User: What is the target, and where is its site? These are the starting sequences.

Target: MFRIGDFSKLAQISVRMLRHYDKLALIKPVKIDATTGYRYYEARQLEDVERIRELQSMGFSLKEIKWIFEQSDEKQALFFAL

Antibody Fv: VH: QVQLVQSGAEVKKPGSSVKVSCKASGGTSDDYGVSWVRQAPGQGLEWMGWIHILDGRTNYAQKFQGRVIITADESSNTAYMELNSLKSEDTAVYYCAKRREVPLEDLLHQPGLALDIWGQGTMVTVSS VL: DIVLTQTPLSLPVSLGDQASISCRSSQSLVNSRGNTYLHWYLQKPGQSPKLLIYKVSNRASGVPDRFSGSGSGTDFTLKISRVEAEDLGVYFCSQNRDPASATFGAGTKLELK

This is the structural model for those sequences.
């Protein structure tokens, strides 16, 4: 597991953007320590960042991307083939 | 719908700088890219650069590298283009432009990164 | 940089004529996923450019069907089947094959004979 700062460096995305992804429920920390409040991420979530950035490169906004991720796997695949 | 509103016309002397603002209003988007494009009188369109409003990532055309600084204030949905060391050939209309938002049901057919929404343009005149 | 070369630079027409404008790219405009990001704009005097055609052949909202785009790779064409007075102005092709990067052609002025 990675704290948000370490995950930010690995994903090459700002801490501010990770907090924004959390707020939009696009990528949420896998654990928030009940005592310290520290937010933790996993390496598998690096793929989630890459998927968001891929859709952004096609011109989609984060709101649109959130809607896309709510669709069936089949429909999501159509967007990634654009 | 989304509108891009730019700051007013400016008259500048050679060697000075200009900073043009571009504010997005009326949309539902929480992130987007903004391009800056200029047009000298009687001339074609020149792409100057791009910024992603939320994360501040930029890309500049090679011609303007070192003279242009594009910034954003995410809290006000405003992008800025600053051009330094002005010369008479920098006299132009400066546009900001972005992708149009589409209804979610039409999302597979949205225009991608094509510039569908244009600001009104800002005339910058450089003369002594 | 990807260079777009438009021909002709000036295209005199009579109303009702067919018109054809070419845009040739110095590099393929097909991206890594097989999509081609070539667009066409019309700028009328005193106005901001307006998007006509995106991704080679897709008409933007409100664009009449007398406008059509075609082409592939490096060679693209905009056609107007019957020129009307509101079609006069300068046409630009543009590309954004790579994200956050664009170039424009020099423009083609569609004008009355």
């Amino acid at each position: 597991m990675f704290r948000i700062g370490d995950f930010s460096k690995l994903a090459q995305i700002s801490v501010r953007m990770l907090r924004h992804y959390d707020k939009l429920a696009l990528i949420k920390p896998v654990k928030i320590d009940a005592t310290t409040g520290y937010r933790y991420y996993e390496a598998r979530q690096l793929e989630d960042v890459e998927r968001i950035r891929e859709l952004q490169s096609m011109g989609f906004s984060l709101k649109e991307i959130k809607w896309i991720f709510e669709q069936s796997d089949e429909k999501q695949a159509l967007f990634f083939a654009l | 719908q989304v509108q891009l509103v730019q700051s007013g016309a400016e008259v500048k002397k050679p060697g000075s700088s200009v900073k043009v603002s571009c504010k997005a209003s009326g949309g539902t988007s929480d992130d987007y890219g903004v391009s800056w494009v200029r047009q000298a009188p009687g001339q074609g369109l020149e792409w100057m650069g791009w910024i992603h409003i939320l994360d501040g990532r930029t890309n500049y055309a090679q011609k303007f590298q070192g003279r242009v600084i594009i910034t954003a204030d995410e809290s006000s949905n405003t992008a800025y283009m600053e051009l330094n060391s002005l010369k008479s050939e920098d006299t132009a209309v400066y546009y900001c432009a972005k992708r149009r938002e589409v209804p979610l049901e039409d999302l597979l057919h949205q225009p991608g990164l094509a510039l569908d929404i244009w600001g009104q343009g800002t005339m910058v005149t450089v003369s002594s | 940089d990807i260079v777009l070369t438009q021909t002709p630079l000036s295209l005199p027409v009579s109303l009702g004529d067919q018109a054809s404008i070419s845009c040739r790219s110095s590099q393929s405009l097909v991206n890594s996923r097989g999509n081609t990001y070539l667009h066409w704009y019309l700028q009328k005097p005193g106005q901001s450019p307006k998007l006509l055609i995106y991704k080679v052949s897709n008409r933007a909202s409100g664009v009449p069907d007398r406008f059509s785009g075609s082409g592939s790779g490096t060679d693209f064409t905009l056609k107007i089947s019957r020129v009307e007075a509101e079609d006069l102005g300068v046409y630009f092709c543009s590309q954004n094959r790579d994200p956050a990067s664009a170039t424009f052609g020099a423009g083609t002025k569609l004008e009355l004979k």

Advisor: It is a MerR family transcriptional regulator from Bacillales, possibly just one domain. The site is mostly helical, taking in Arg16, Met17, His20 and much of the stretch from Arg53 to Leu82. Antibody residues carry HC or LC for heavy or light chain and are numbered sequentially; unmarked residues are the target's. All structures and binding outcomes come from assessing modelled interfaces, not from measurement.

User: Does HC Asp31Ser + Leu107Pro + Leu108Val gain or lose affinity against the starting baseline?

Advisor: It loses a great deal of predicted affinity. Originally, HC Asp31 hydrogen-bonds to the Leu62 backbone, while the two CDR-H3 leucines cover a hydrophobic patch including Phe60, Trp67, Leu78 and Phe79. The variant cannot be placed reliably, so lost hydrophobic coverage is only a plausible cause.

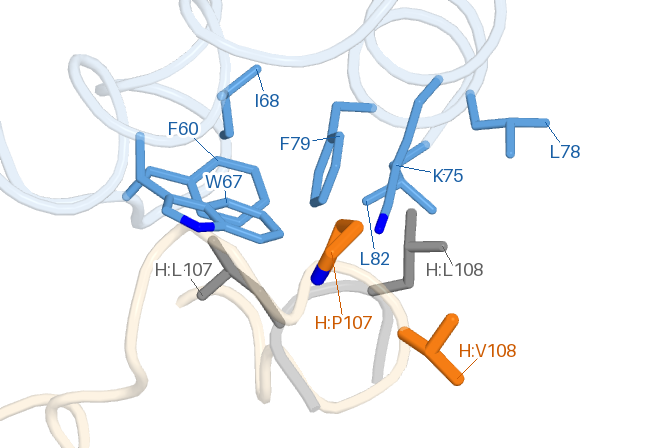
HC Leu107Pro + Leu108Val, overlaid on the earlier pose near Phe60, Trp67 and Phe79, with old side chains gray, new ones orange and target residues blue. Only one of the repeated predictions is pictured each time, with dashes for its possible hydrogen bonds; some don't hold up in repeat predictions, and the text doesn't count them.

User: What does HC Leu108Phe + LC Arg33Asn do to binding?

Advisor: Predicted binding is about unchanged. HC Phe108 reaches Trp67 and Lys75 but leaves Leu82, while CDR-L1 gives up the salt bridge from LC Arg33 to Glu54. Gains and losses may cancel.

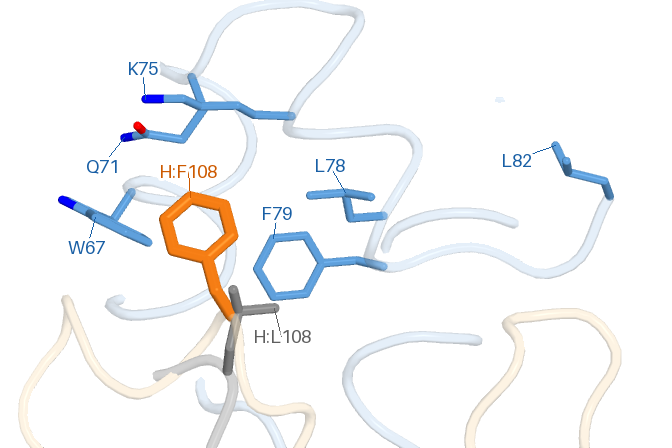
HC Leu108Phe beside Trp67, Lys75, Leu78 and Phe79.

User: How does HC Arg99Phe + Leu104Gly + Leu107His affect the favourability of binding?

Advisor: It drops sharply in the prediction. These CDR-H3 changes remove the HC Arg99 salt bridge to Glu64 and both leucine side chains lying against Trp67. With no dependable pose, their effects cannot be separated.

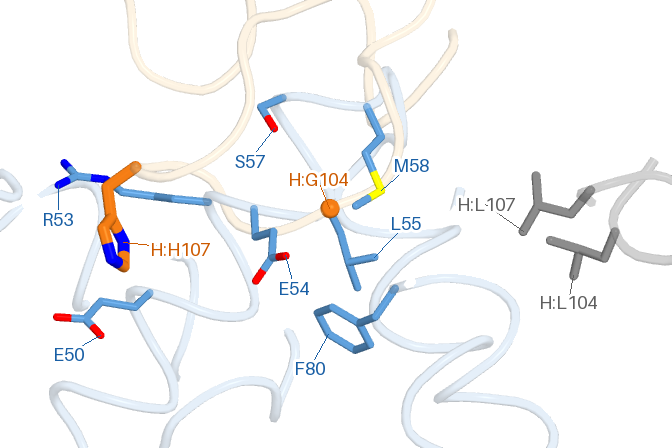
HC Leu107His + Leu104Gly overlaid on the earlier pose, with Arg53, Met58 and Phe80.

User: Does HC Ser29Thr + Leu107Arg + Leu108Ser gain or lose affinity?

Advisor: Predicted affinity falls steeply, again without a trustworthy pose. HC Ser29 only grazes Ser61, so the likelier cause is putting charged and polar side chains where leucines cover the hydrophobic patch.

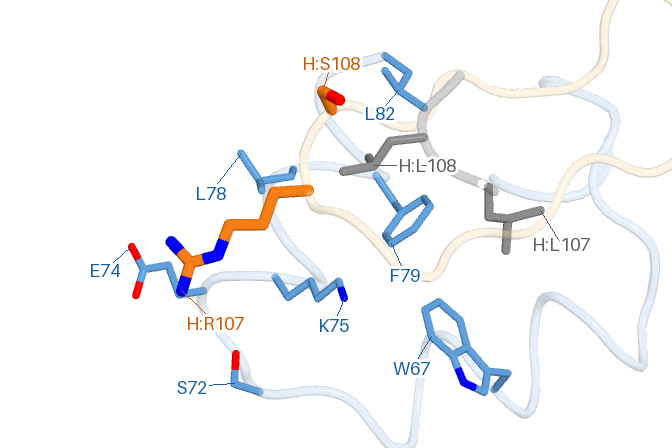
HC Leu107Arg + Leu108Ser overlaid on the earlier pose, near Trp67, Lys75 and Phe79.

User: What follows from HC Asp30Gly + Leu54Ala + Gly112Lys?

Advisor: Predicted binding becomes stronger, making this the baseline. HC Lys112 in CDR-H3 rests against Met58, which glycine only brushes. In CDR-H2, HC Ala54 keeps Leu62 but lets go of Arg16, Met17 and His20, and HC His52 gains a hydrogen bond to the Phe60 backbone. HC position 30 makes no lasting contact either way. The new contacts may outweigh those lost, though no change is isolated.

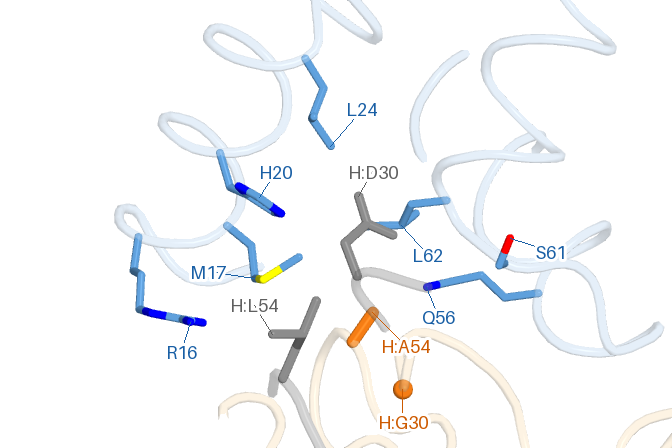
HC Leu54Ala + Asp30Gly with Arg16, Met17, His20 and Leu62.

User: How does favourability respond to HC Asp55Tyr + Arg57Pro + Lys112Ala?

Advisor: It is predicted to go down. HC Tyr55 adds His20 to its Met17 contact, but proline forfeits the hydrogen bonds from HC Arg57 to Ser57 and the Arg53 backbone. HC Ala112 leaves Met58, and HC Trp50 and HC His52 also lose contacts, suggesting that CDR-H2 loosens.

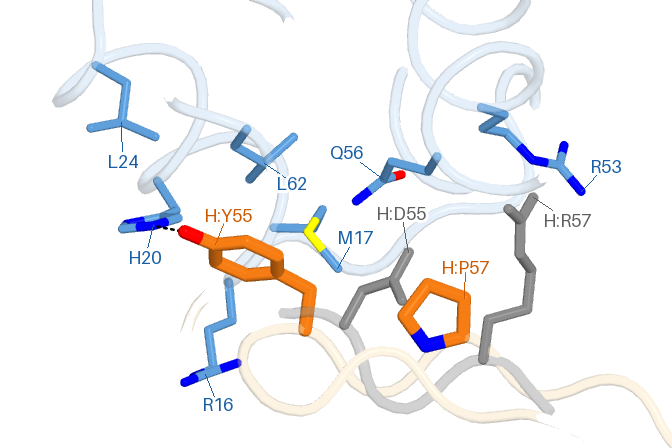
HC Asp55Tyr + Arg57Pro near Met17, His20 and Arg53.

User: Is affinity gained or lost with HC Ala54Ile + Asp55Asn + Leu108Phe?

Advisor: Much is lost in the prediction, and no convincing pose emerges to explain why. HC Phe108 is tolerated in round 2, which casts suspicion on the CDR-H2 pair beside Met17 and Leu62, or on the combination.

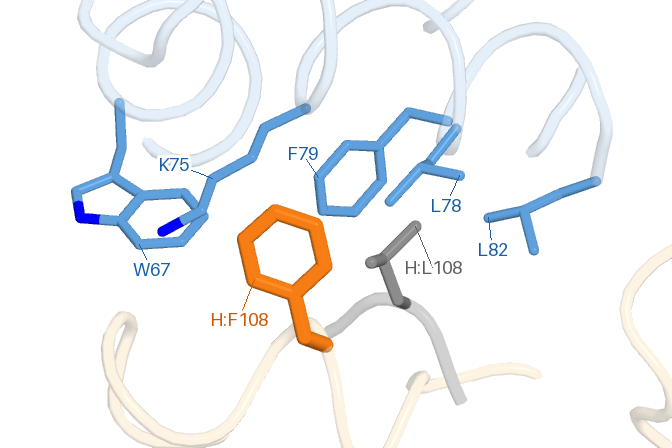
HC Leu108Phe with Trp67, Leu78 and Phe79.

User: What is the consequence of HC Leu108Phe + LC Ala100Pro?

Advisor: Modelled binding strengthens, and both changes join the baseline. The larger ring of HC Phe108 adds Trp67 and Lys75 while keeping Leu78, Phe79 and Leu82. In CDR-L3, LC Pro100 trades a backbone hydrogen bond with Ser57 for side-chain contact. HC Arg99 also reaches Phe60, HC Lys112 reaches Phe79, and LC Asn35 bonds to the Phe80 backbone. Fuller coverage of the aromatic patch probably helps, though the credit belongs to the pair.

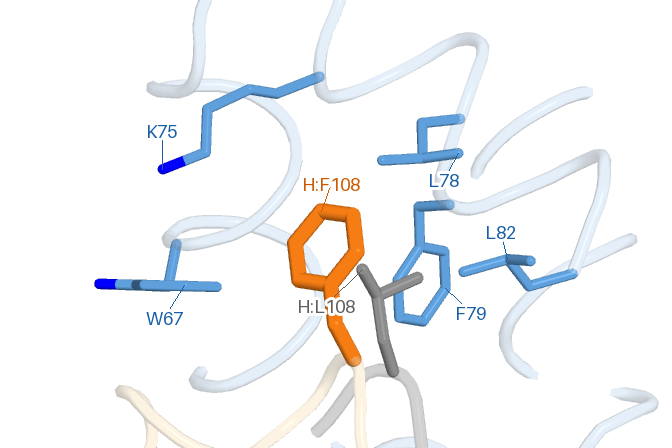
HC Leu108Phe among Trp67, Lys75, Leu78, Phe79 and Leu82.

User: How is favourability affected by HC Trp50Tyr + Arg57Ser?

Advisor: It is essentially unaffected in the prediction, so the baseline stays. HC Ser57 drops the arginine's hydrogen bonds, but also its positive charge near Arg53. HC Tyr50 makes new hydrogen bonds to the Gln56 and Gly59 backbones, which may compensate.

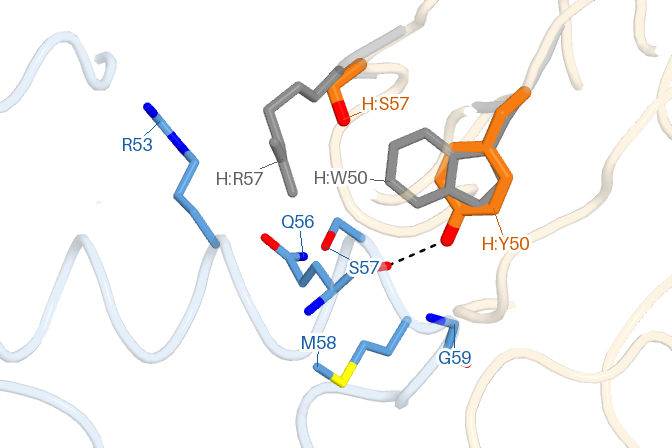
HC Trp50Tyr + Arg57Ser near Arg53, Gln56 and Gly59.

User: Does HC Ala54Ile + Lys112Ser + LC Arg33Asn gain or lose affinity?

Advisor: Neither; predicted affinity is roughly conserved, and the baseline stands. HC Ile54 exchanges Leu62 for Met17 and a backbone hydrogen bond to Arg16. That may offset HC Ser112 losing Met58, Phe79 and Leu82, and LC Asn33 losing the Glu54 salt bridge.

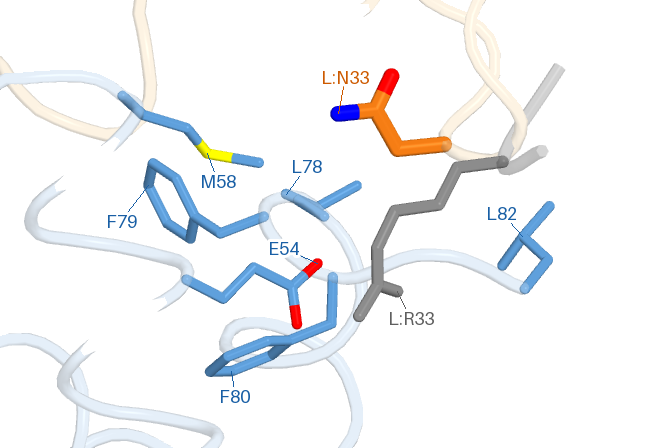
LC Arg33Asn near Glu54, Met58 and Phe80.

User: What happens to binding with HC Arg57Trp + Leu107Arg + LC Lys55Leu?

Advisor: It is predicted to weaken. HC Arg107 keeps Trp67 but abandons Phe60, Glu64 and Ile68, and brings positive charge near Lys75. Neighbouring HC Phe108 loses much of its grip, suggesting that the charge unsettles the loop. HC Trp57 retains contact without the hydrogen bonds, while LC position 55 is marginal throughout.

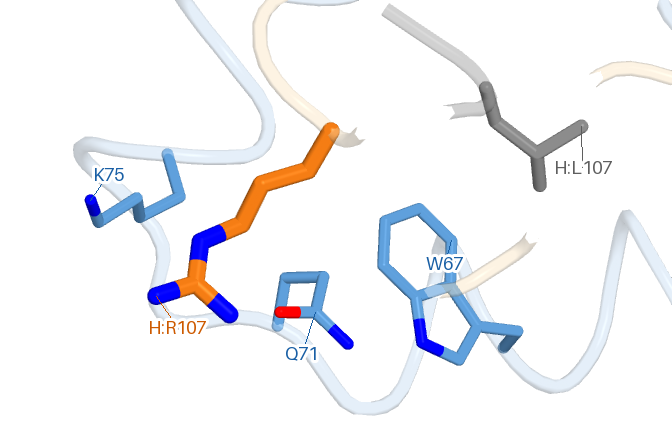
HC Leu107Arg near Trp67 and Lys75, with the old binder overlaid on the new pose.

User: Which way does favourability move with HC Glu105Ala + Phe108Tyr?

Advisor: Down, in the prediction. HC Glu105 only skims Trp67, whereas HC Tyr108 fails to hold any of the phenylalanine's contacts, and HC Lys112 slips off Phe79. The added hydroxyl may suit this nonpolar surface poorly.

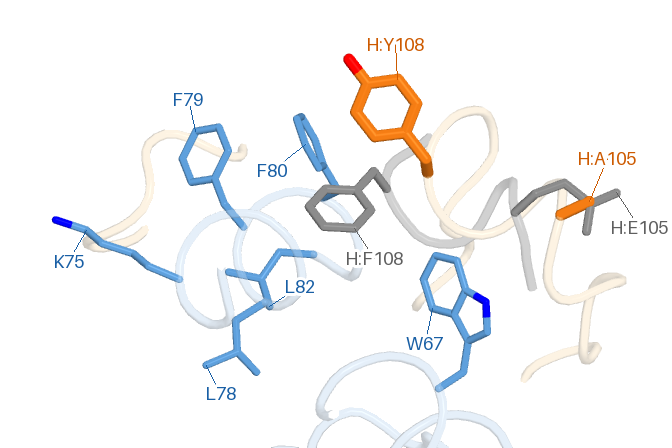
HC Phe108Tyr + Glu105Ala with Trp67, Leu78 and Phe79.

User: Does HC Gly33Arg + LC Arg33Tyr gain or lose affinity?

Advisor: The predicted loss is large. HC Arg33 in CDR-H1 bonds to the Ser57 backbone, but HC Trp50 and HC Arg57 lose their hold on that residue, suggesting crowding where glycine leaves room. LC Tyr33 lies against Phe80 and Ala81 without the Glu54 salt bridge, though losing that bridge is tolerated in rounds 2 and 10.

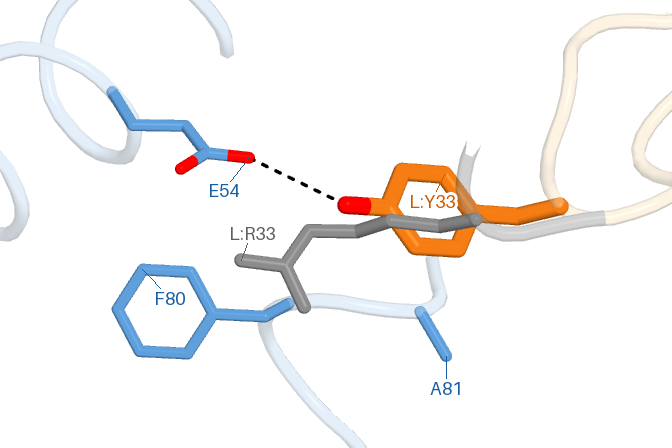
LC Arg33Tyr beside Glu54, Phe80 and Ala81.

User: What does HC Asp55Val + Glu101Arg + LC Asn35Arg mean for binding?

Advisor: Predicted binding becomes much weaker. HC Val55 still meets Met17, but HC Arg101 in CDR-H3 sits near like-charged Lys63. LC Arg35 bonds to the Ala81 and Leu82 backbones instead of Phe80, while HC Lys112 loses its bond to Leu82. Repulsion and competition for the target's tail could both contribute.

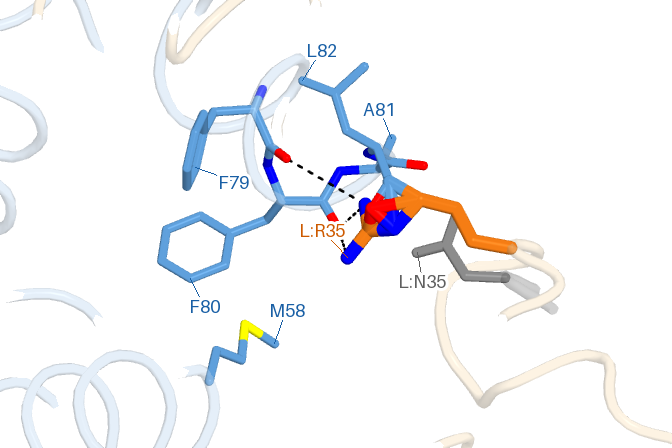
LC Asn35Arg near Phe80, Ala81 and Leu82.

User: How does HC His52Gln + Ala54Ile + LC Arg33Asn affect favourability?

Advisor: It goes up in the prediction, giving a new baseline. HC Ile54 engages Arg16 and Met17. HC Gln52 stays against Gln56 without the histidine's hydrogen bonds, and HC Arg57 bonds to Gln56 instead. Unlike round 10, this variant has HC Gln52 and keeps HC Lys112, so either or both may make the difference. With the Glu54 salt bridge and bonds to Phe80 and Leu82 also gone, the contacts do not fully explain the gain.

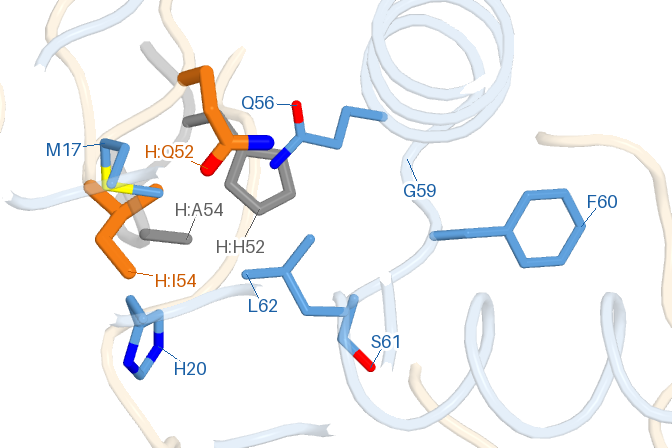
HC Ala54Ile + His52Gln near Met17, Gln56 and Phe60.

User: Is affinity gained or lost with HC Gln52Ser + Arg57Tyr?

Advisor: Predicted affinity is lost. HC Tyr57 stays against Arg53 but gives up the hydrogen bond to Gln56. HC Ser52 supplies one, yet offers less surface than glutamine, so snug contact around Gln56 may matter too.

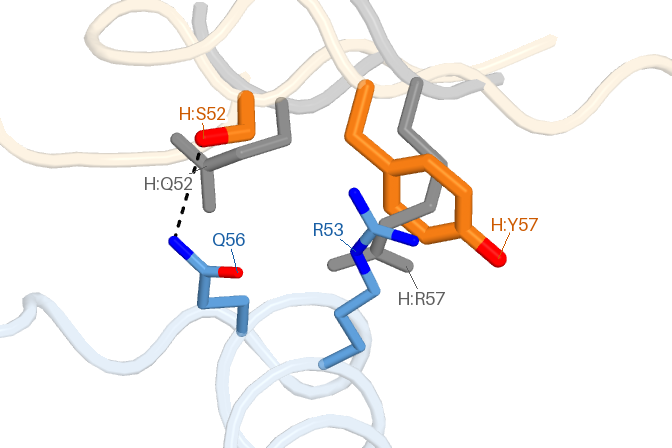
HC Arg57Tyr + Gln52Ser beside Arg53 and Gln56.

User: What consequence does HC Arg57Gly + Leu107Val + LC Tyr37Asn have?

Advisor: Modelled binding weakens. HC Val107 keeps the leucine's partners and adds Ile68, and LC position 37 hardly engages the target. The clearest loss is HC Gly57 leaving Arg53 and Gln56, here with no HC Tyr50 to compensate.

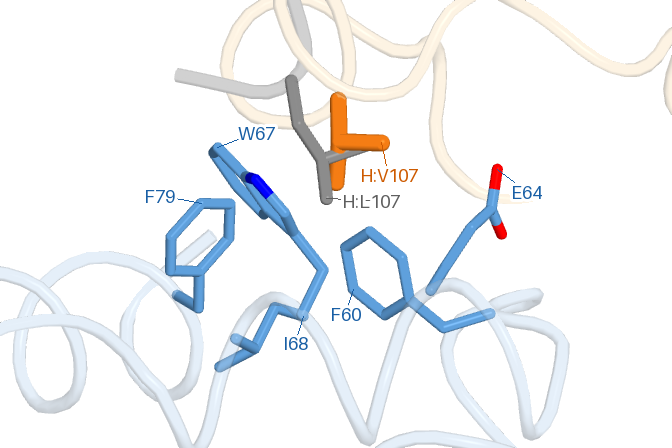
HC Leu107Val among Phe60, Trp67, Ile68 and Phe79.

User: How does favourability fare with HC Phe108Tyr + Leu113Gln + LC Pro100Gln?

Advisor: It is predicted to fall sharply, which the contacts only partly explain. HC Tyr108 keeps the ring's partners this time, HC Gln113 adds a backbone hydrogen bond with Met58, and LC Gln100 meets Ser57. However, HC Trp50 leaves Gln56 and LC Pro99 leaves Met58. Polar groups may be costly to bury here.

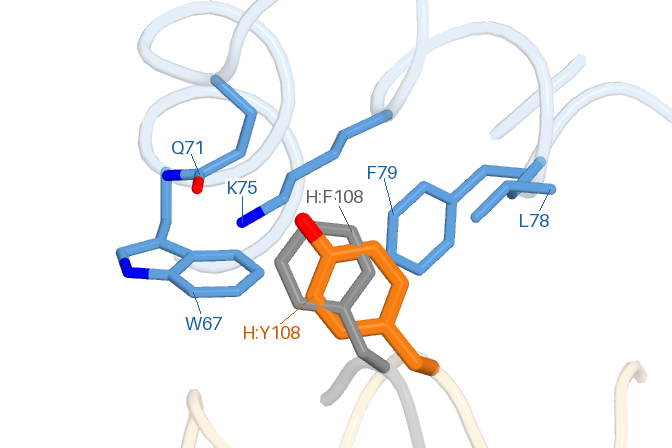
HC Phe108Tyr with Trp67, Lys75, Leu78 and Phe79.

User: Which design is best overall, and what does this target want?

Advisor: The round 15 design, which carries HC Asp30Gly + His52Gln + Leu54Ile + Leu108Phe + Gly112Lys and LC Arg33Asn + Ala100Pro. Its predicted binding is far better than the start's, with moderate confidence in the interface.

Final sequences: VH: QVQLVQSGAEVKKPGSSVKVSCKASGGTSGDYGVSWVRQAPGQGLEWMGWIQIIDGRTNYAQKFQGRVIITADESSNTAYMELNSLKSEDTAVYYCAKRREVPLEDLFHQPKLALDIWGQGTMVTVSS VL: DIVLTQTPLSLPVSLGDQASISCRSSQSLVNSNGNTYLHWYLQKPGQSPKLLIYKVSNRASGVPDRFSGSGSGTDFTLKISRVEAEDLGVYFCSQNRDPPSATFGAGTKLELK

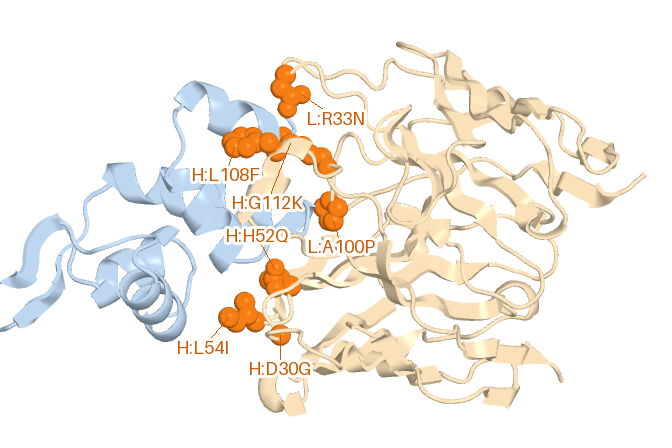
The final complex, with the target pale blue, the binder pale orange and side chains differing from the start as orange spheres.

The predictions favor a hydrophobic CDR-H3 over Phe60, Trp67, Leu78 and Phe79, with leucines at HC 104 and 107 and phenylalanine at HC 108. Around it, they favor HC Arg99 pairing with Glu64, long HC Lys112 reaching Phe79, and nonpolar HC Leu113 and LC Pro99 against Met58.

They also favor keeping HC Asp31 against Leu62, HC Ile54 and HC Asp55 against Met17, and HC Glu74 paired with Arg16. Gln56 suits close contact and hydrogen bonding from HC Trp50, HC Gln52 and HC Arg57, whereas the Glu54 salt bridge appears dispensable.

Since the changes come in groups, the warnings are inferences: avoid charged or polar side chains at HC 107 and 108, even tyrosine at 108, bulk at HC 33, positive charge near Lys63, and removing HC Arg57 without replacing its contacts.